# Antibody substitutions against a Rokubacteria helix-turn-helix protein

A histidine projects from a helix of the target, offering an antibody both a ring to pack against and a hydrogen-bond partner. Nearby lie another helix and a tail rich in proline and arginine. The target is a DNA binding HTH domain-containing protein from unclassified Candidatus Rokubacteria.

Target sequence: MTSTPSTAPVSPAPTPVASQTAGYHGAVSEFKRRLIESTLHQARGNRTHAARALGLQRTYLLRLIRDLGVAAPPPPQRRRRSAA

Starting antibody Fv: VH: EVQLVQSGAEVKKPGESLKISCKGSGYTKTRPWIGWVRQMPGKGLEWMGIIYIDYSDTRYSPSFQGQVTISADKSITTAYLQWSSLKASDTAMYYCARAKTVRGSIAFDLWGQGTLVTVSS VL: DIVMTQTPLSSPVTLGQPASISCRSSQSLLNDYDINQLSWLQQRPGQPPRLLIYEASKRDSGVPDRFSGSGAGTDFTLKISRVEAEDVGVYYCMQSVSEPYTFGGGTKVEIK

Structure prediction before any mutation:
Amino acid sequence: MTSTPSTAPVSPAPTPVASQTAGYHGAVSEFKRRLIESTLHQARGNRTHAARALGLQRTYLLRLIRDLGVAAPPPPQRRRRSAA
Amino acid sequence: EVQLVQSGAEVKKPGESLKISCKGSGYTKTRPWIGWVRQMPGKGLEWMGIIYIDYSDTRYSPSFQGQVTISADKSITTAYLQWSSLKASDTAMYYCARAKTVRGSIAFDLWGQGTLVTVSS
Amino acid sequence: DIVMTQTPLSSPVTLGQPASISCRSSQSLLNDYDINQLSWLQQRPGQPPRLLIYEASKRDSGVPDRFSGSGAGTDFTLKISRVEAEDVGVYYCMQSVSEPYTFGGGTKVEIK
């Protein structure tokens, strides 16, 4: 039981990229980027929760975000405050 | 050329509703994150909120939560800012801005021309 | 909320002379990659804001090289090496490390 909410209205079944992009590797990179973006939005920017949902180590996810140029929302406030 | 084009100036009375728009044009392959910024007459800039259009994910500054609604229409790449009941204190210039992301960093690199909203009796 | 404090509030300068604007944040602006999430914006009279500098020190496309940004963590500086007439306006720092994004109060640059 890794994913807490099942509130995602859109399945993560990415449409294969049919555009004239950079072939196999470009299509795979776009799929990874979209999957990670979607997961981060579901996790409200929490990298630990997103990594768990993806079955990845957190540090590896951070590397993927950087290397793929993922348009990631900012993480939650780093200081542990009782936020409303 | 990539541009953000905002709807025209508005003159309104207190209690009226209003919806202003920010349309992106010239996009080729970016997925726009559109933020809204208020500038009261003679004052500085205030971030109101942002919409991540592709995910319909909207985040508000606490100062504006419940005061405005930010929405979008993905099919025409347009973001909206709306009030259900305007107050005189809503008189301000409103800008939309696109967020640029590079290696996990965020900056607002493209700004609309602004929409002046005047609310008076 | 991260508080952004700019000084000075007004910077009258003689044409051709340098200007320097300071921005301090109440918290570090470094992200998970040790990149400073600090932008400088220029707002000329009657115009929308324009991005000048992102990541504390990188000039946006089309920004003249007389504009430079420096600093890290909580202390940042925008410098204009030789002020020109078109540089008149209000300059803002803005943090984008955490929501809500916040701005400095602005610094008015004007020719004396």
């Amino acid at each position: 039981m890794t994913s807490t909410p099942s509130t995602a209205p859109v399945s993560p079944a990415p449409t294969p990229v049919a555009s004239q992009t950079a072939g196999y590797h470009g299509a795979v990179s776009e799929f990874k980027r979209r999957l990670i973006e979607s997961t981060l939005h579901q996790a409200r920017g929490n990298r630990t929760h997103a990594a768990r949902a993806l079955g990845l180590q957190r540090t590896y996810l951070l590397r993927l975000i950087r290397d793929l140029g993922v348009a990631a929302p900012p993480p939650p406030q780093r200081r542990r405050r009782s936020a409303a | 050329e990539v541009q953000l084009v905002q709807s025209g100036a508005e003159v309104k009375k207190p209690g009226e509703s209003l919806k202003i728009s920010c349309k992106g044009s010239g996009y080729t392959k970016t997925r726009p994150w559109i933020g809204w910024v208020r500038q009261m007459p003679g004052k500085g800039l205030e971030w109101m909120g942002i919409i991540y259009i592709d995910y319909s994910d909207t985040r508000y500054s606490p100062s504006f939560q419940g005061q405005v609604t930010i929405s979008a229409d993905k099919s025409i790449t347009t973001a909206y800012l709306q009030w259900s009941s305007l107050k005189a204190s809503d008189t301000a210039m409103y800008y939309c801005a696109r967020a640029k992301t590079v290696r996990g960093s965020i900056a607002f690199d493209l700004w609309g021309q602004g929409t002046l909203v005047t609310v008076s009796s | 909320d991260i508080v952004m404090t700019q000084t000075p509030l007004s910077s009258p300068v003689t044409l051709g002379q340098p200007a320097s604007i300071s921005c301090r944040s109440s918290q570090s602006l470094l992200n998970d990659y040790d990149i400073n999430q600090l932008s400088w914006l220029q707002q000329r009279p009657g115009q929308p804001p324009r991005l000048l500098i992102y990541e504390a020190s990188k000039r946006d496309s089309g920004v003249p090289d007389r504009f430079s940004g420096s600093g890290a963590g909580t202390d940042f500086t925008l410098k204009i090496s030789r002020v020109e007439a078109e540089d008149v306006g209000v300059y803002y720092c803005m943090q984008s490390v955490s929501e809500p994004y916040t701005f400095g109060g602005g610094t008015k640059v004007e020719i004396k």

All structures and outcomes here come from computational predictions of the interface, not from measurement. Numbering runs sequentially along each chain, making the histidine His41. Antibody residues are marked heavy or light, and the baseline is the best design so far.

## 1. Heavy R31L

Heavy Arg31, in CDR-H1, forms salt bridges with target Glu30 and Glu37 while lying against the like-charged Arg34. With leucine in its place, predicted binding is about the same, and the baseline stays.

The leucine finds no lasting partner, the antibody shifts, and heavy Arg59 meets target Arg44. Relief from repulsion may offset the lost salt bridges.

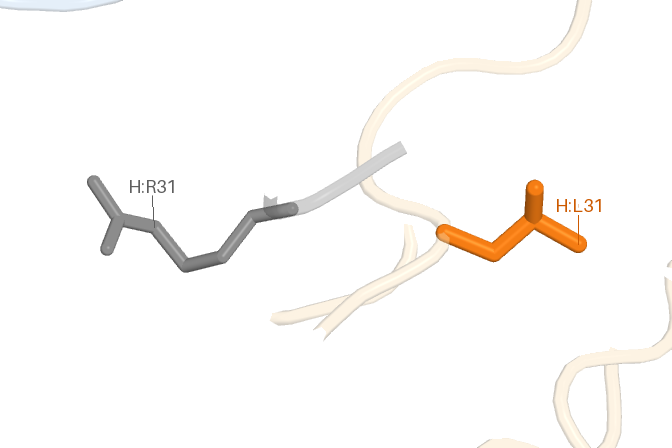
Heavy R31L, with the old binder laid onto the new pose, shows the old side chain in gray and the new in orange, with no target residue (blue in other close-ups) near enough to draw. Dashes in these pictures mark polar contacts in a single prediction; some don't hold up in repeat predictions, and the text doesn't count them.

## 2. Heavy Y55A + light L30W + light Y101K

Heavy Tyr55, in CDR-H2, hydrogen-bonds to target Glu37 and rests against Glu37, Ser38 and His41. Light Leu30 has no regular partner, and light Tyr101 only grazes target Pro74. This design is expected to be a far weaker binder.

No reliable arrangement of the complex emerges. Removing the ring from the His41 helix is a plausible cause, but the three effects cannot be separated.

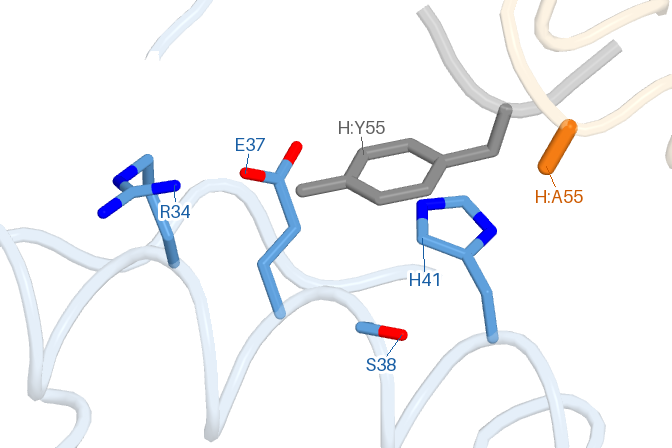
Heavy Y55A is shown with target Arg34, Glu37, Ser38 and His41.

## 3. Heavy Y52L

Heavy Tyr52, also in CDR-H2, sits against target His41. Leucine here is predicted to diminish binding sharply.

The antibody's placement becomes uncertain. A branched, purely nonpolar side chain may be a poor match for the polar histidine ring.

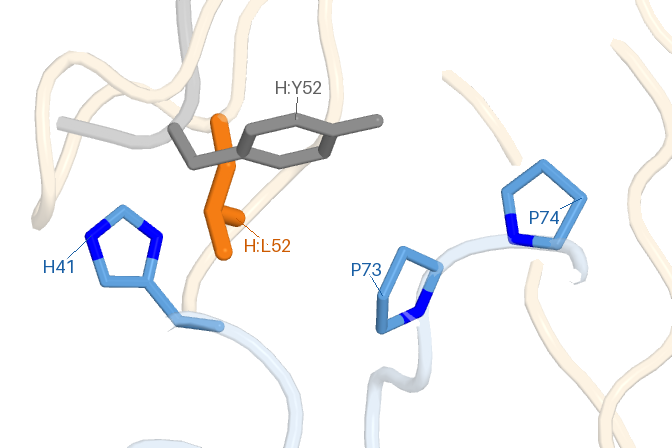
Heavy Y52L is shown with target His41, Pro73 and Pro74.

## 4. Heavy T101V

Heavy Thr101, in CDR-H3, touches target Ala71. Valine, which trades the hydroxyl for a methyl, is computed to be roughly neutral and is not kept.

The Ala71 contact persists, suggesting that it needs no hydroxyl. Heavy Asp57 gains a salt bridge to target Arg44 and heavy Ile106 reaches target Pro74, without evident benefit.

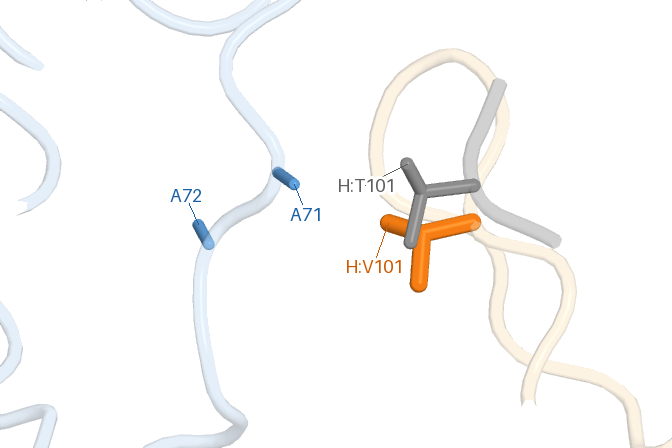
Heavy T101V appears beside target Ala71 and Ala72.

## 5. Light S28D

Light Ser28, in CDR-L1, makes no consistent contact with the target. Aspartate leaves predicted binding essentially unchanged, so the baseline stands.

The new residue forms a salt bridge and a backbone hydrogen bond with target Arg78 and touches Arg81, while the heavy chain gains polar contacts to target Arg44 and Pro74. Such pairings may only repay the cost of shedding water and ordering a flexible tail.

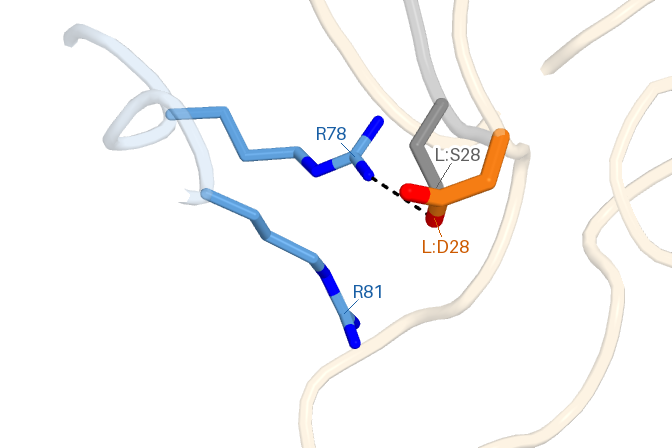
Light S28D appears beside target Arg78 and Arg81.

## 6. Heavy D54N + light L30I + light Y33N

Heavy Asp54 forms a salt bridge with target Arg34, and light Leu30 lacks a steady partner. Light Tyr33 lies against target Leu62 and Arg66 and hydrogen-bonds to the Leu62 backbone. Together, the substitutions are computed to be unfavorable.

The modelled complex is too uncertain to show new contacts. Loss of the charge or of the aromatic ring could be responsible.

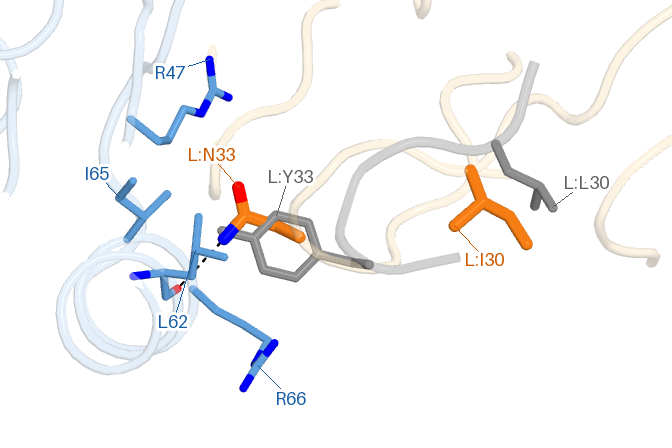
Light Y33N + light L30I are shown with target Arg47, Leu62, Ile65 and Arg66.

## 7. Heavy R31N + heavy Y55T + heavy R59D

Heavy Arg31 and Tyr55 both engage target Glu37 and its helix, while heavy Arg59 brushes target Arg44, Gly45 and Pro73. Predicted binding is far weaker with all three replaced.

No dependable pose results. Stripping Glu37 of both partners may matter, although no single substitution can be blamed.

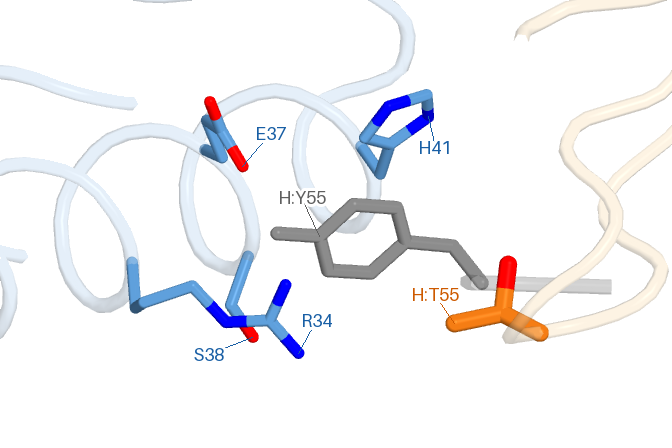
Heavy Y55T, laid onto the earlier design's pose, is shown with target Arg34, Glu37, Ser38 and His41.

## 8. Light Y33D

Light Tyr33, the partner of target Leu62 and Arg66, now changes alone. The aspartate variant is expected to be a much weaker binder.

Its position on the target is unresolved. Aspartate could in principle pair with Arg66, but, like asparagine in design 6, it probably lacks the reach and nonpolar surface to cover Leu62.

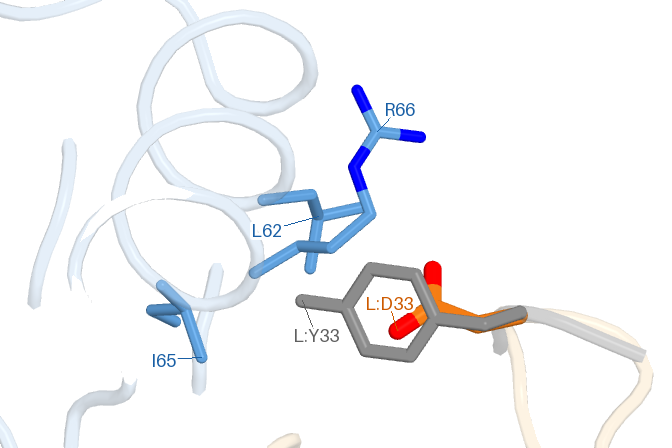
Light Y33D, laid onto the earlier design's pose, is shown with target Leu62, Ile65 and Arg66.

## 9. Heavy Y52K

Lysine replaces the heavy Tyr52 ring that rests on target His41. The substitution is computed to be strongly unfavorable.

The prediction gives no trustworthy contacts. Partly burying a positive charge beside the histidine is likely costly.

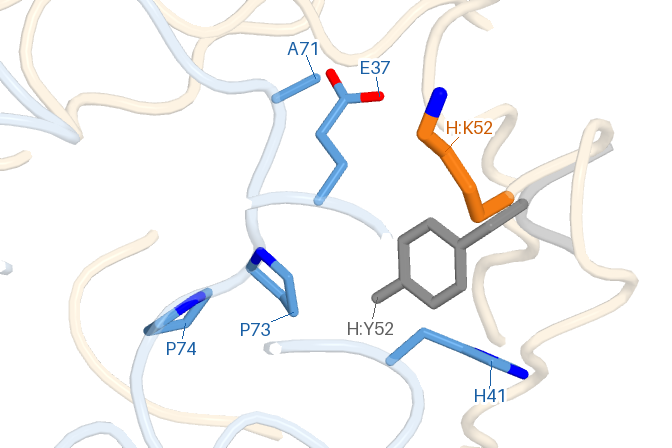
Heavy Y52K appears with target Glu37, His41, Ala71, Pro73 and Pro74.

## 10. Heavy Y52Q

The same neighbor of target His41, heavy Tyr52, becomes glutamine. This is predicted to boost binding, and the design becomes the baseline.

Glutamine keeps the His41 contact as the antibody shifts. Heavy Trp33 leaves target Ala71 and Ala72 for His41 and Pro74, and heavy Thr101 also releases Ala71. Heavy Arg59 gains a hydrogen bond to the Pro74 backbone. Slimmer than tyrosine, more polar than leucine and free of lysine's charge, glutamine may let the surfaces settle together better.

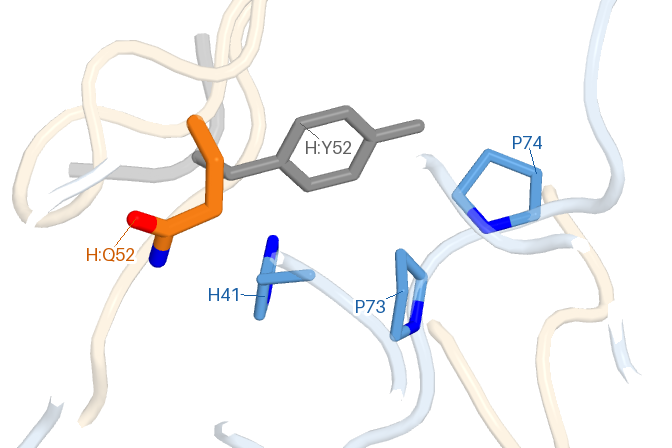
Heavy Y52Q is shown with target His41, Pro73 and Pro74.

## 11. Heavy S105Y

Heavy Ser105, in CDR-H3, has no stable target contact. With tyrosine, predicted binding is stronger, and S105Y joins Y52Q in the baseline.

The ring reaches target Pro75, although heavy Asp57 loses its packing against target His41, as does heavy Ile106 against Pro74. Aromatic faces pair well with proline rings, which probably explains the gain.

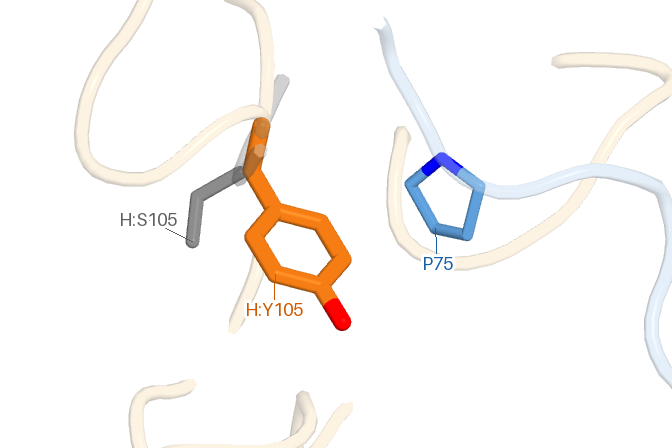
Heavy S105Y appears beside target Pro75.

## 12. Heavy Q52Y

Heavy Gln52, which touches target His41, reverts to tyrosine with heavy Tyr105 now present. The result is expected to be a far weaker binder than the baseline.

Tyrosine contacts target His41 and Pro73, and new packing appears elsewhere. However, heavy Arg59 loses its hydrogen bond to target Pro74, and light Glu99 parts from target Gln77. The bulkier ring may prevent the fit that glutamine allows.

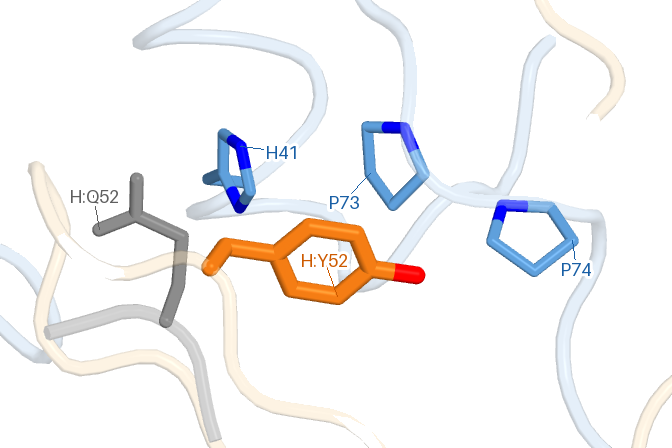
Heavy Q52Y is shown with target His41, Pro73 and Pro74.

## 13. Heavy G104F

Heavy Gly104 skims target Arg47 and the stretch from Ala72 to Pro75. Phenylalanine is predicted to diminish binding greatly.

The new ring lies against target Arg66 and heavy Asp57 regains its packing on target His41, but heavy Tyr105 loses Pro75. Glycine's small size or backbone freedom probably lets CDR-H3 nestle against the prolines.

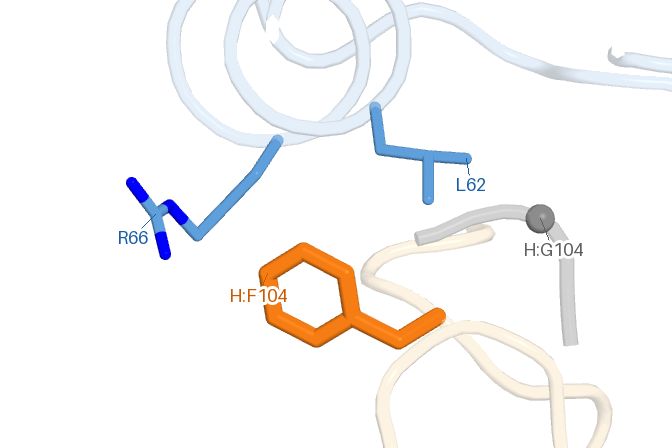
Heavy G104F, with the old binder laid onto the new pose, is shown with target Leu62 and Arg66.

## 14. Heavy K29L + heavy D57Q + heavy R103Y

Heavy Lys29 has no persistent contact, and heavy Asp57 hydrogen-bonds to target His41. Heavy Arg103 lies against target Arg66 and makes a backbone hydrogen bond to target Arg47. The combination is computed to be favorable, and all three substitutions enter the baseline.

Heavy Leu29 remains unengaged, heavy Gln57 bonds to the His41 backbone, and heavy Tyr103 keeps both of its predecessor's contacts. Heavy Ile106 returns to target Pro74. A neutral ring may suit Arg66 better than another positive charge, but no design isolates that effect.

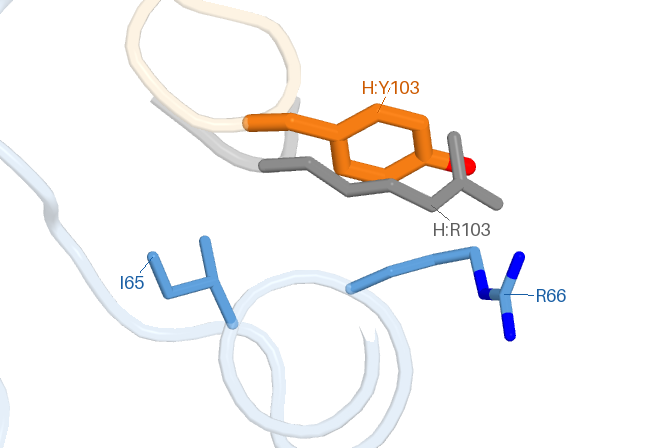
Heavy R103Y appears beside target Ile65 and Arg66.

## 15. Heavy Y55Q

Heavy Tyr55 spans target Glu37 and His41 and hydrogen-bonds to the glutamate. Predicted binding is weaker with glutamine, so tyrosine stays.

Heavy Gln55 touches His41 and hydrogen-bonds to it, and heavy Gln57 gains a bond there too. Position 55 no longer reaches Glu37, however, and heavy Gln52 loses its packing on His41. The added hydrogen bonds apparently cannot replace a ring that bridges successive helical turns.

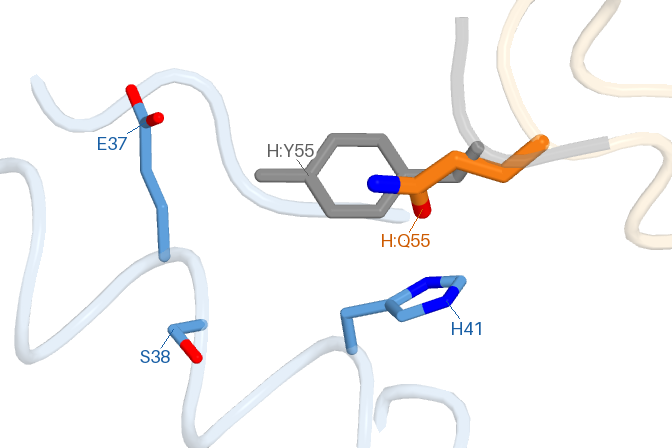
Heavy Y55Q is shown with target Glu37, Ser38 and His41.

## What the target wants from a binder

The best overall is design 14, which carries heavy K29L + Y52Q + D57Q + R103Y + S105Y. Its interface is confidently modelled, and it is expected to be a far stronger binder than the start.

Final sequence: VH: EVQLVQSGAEVKKPGESLKISCKGSGYTLTRPWIGWVRQMPGKGLEWMGIIQIDYSQTRYSPSFQGQVTISADKSITTAYLQWSSLKASDTAMYYCARAKTVYGYIAFDLWGQGTLVTVSS VL: DIVMTQTPLSSPVTLGQPASISCRSSQSLLNDYDINQLSWLQQRPGQPPRLLIYEASKRDSGVPDRFSGSGAGTDFTLKISRVEAEDVGVYYCMQSVSEPYTFGGGTKVEIK

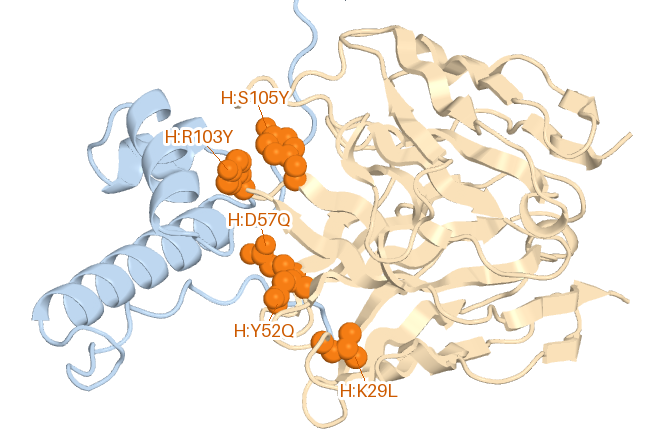
The whole final complex shows the target in pale blue and the binder in pale orange, with side chains that differ from the start as orange spheres.

At the target's His41 helix, the predictions favor a slim, neutral, polar glutamine at heavy 52 and a tyrosine at heavy 55 that also reaches Glu37. Along the target's Pro73 to Pro75, they favor glycine at heavy 104 and an aromatic ring at heavy 105, with heavy Trp33, Arg59 and Ile106 supplying further contacts. At target Leu62, they favor the broad ring of light Tyr33. Heavy Gln57 and Tyr103 also meet the target, but their support comes only as a group with heavy Leu29.

The predictions argue against leucine, lysine or a return to tyrosine at heavy 52, bulk at heavy 104, and smaller polar replacements for heavy Tyr55 or light Tyr33. An extra salt bridge from light 28 to the arginine-rich tail brings no computed gain, so added contacts alone are a poor guide to predicted binding.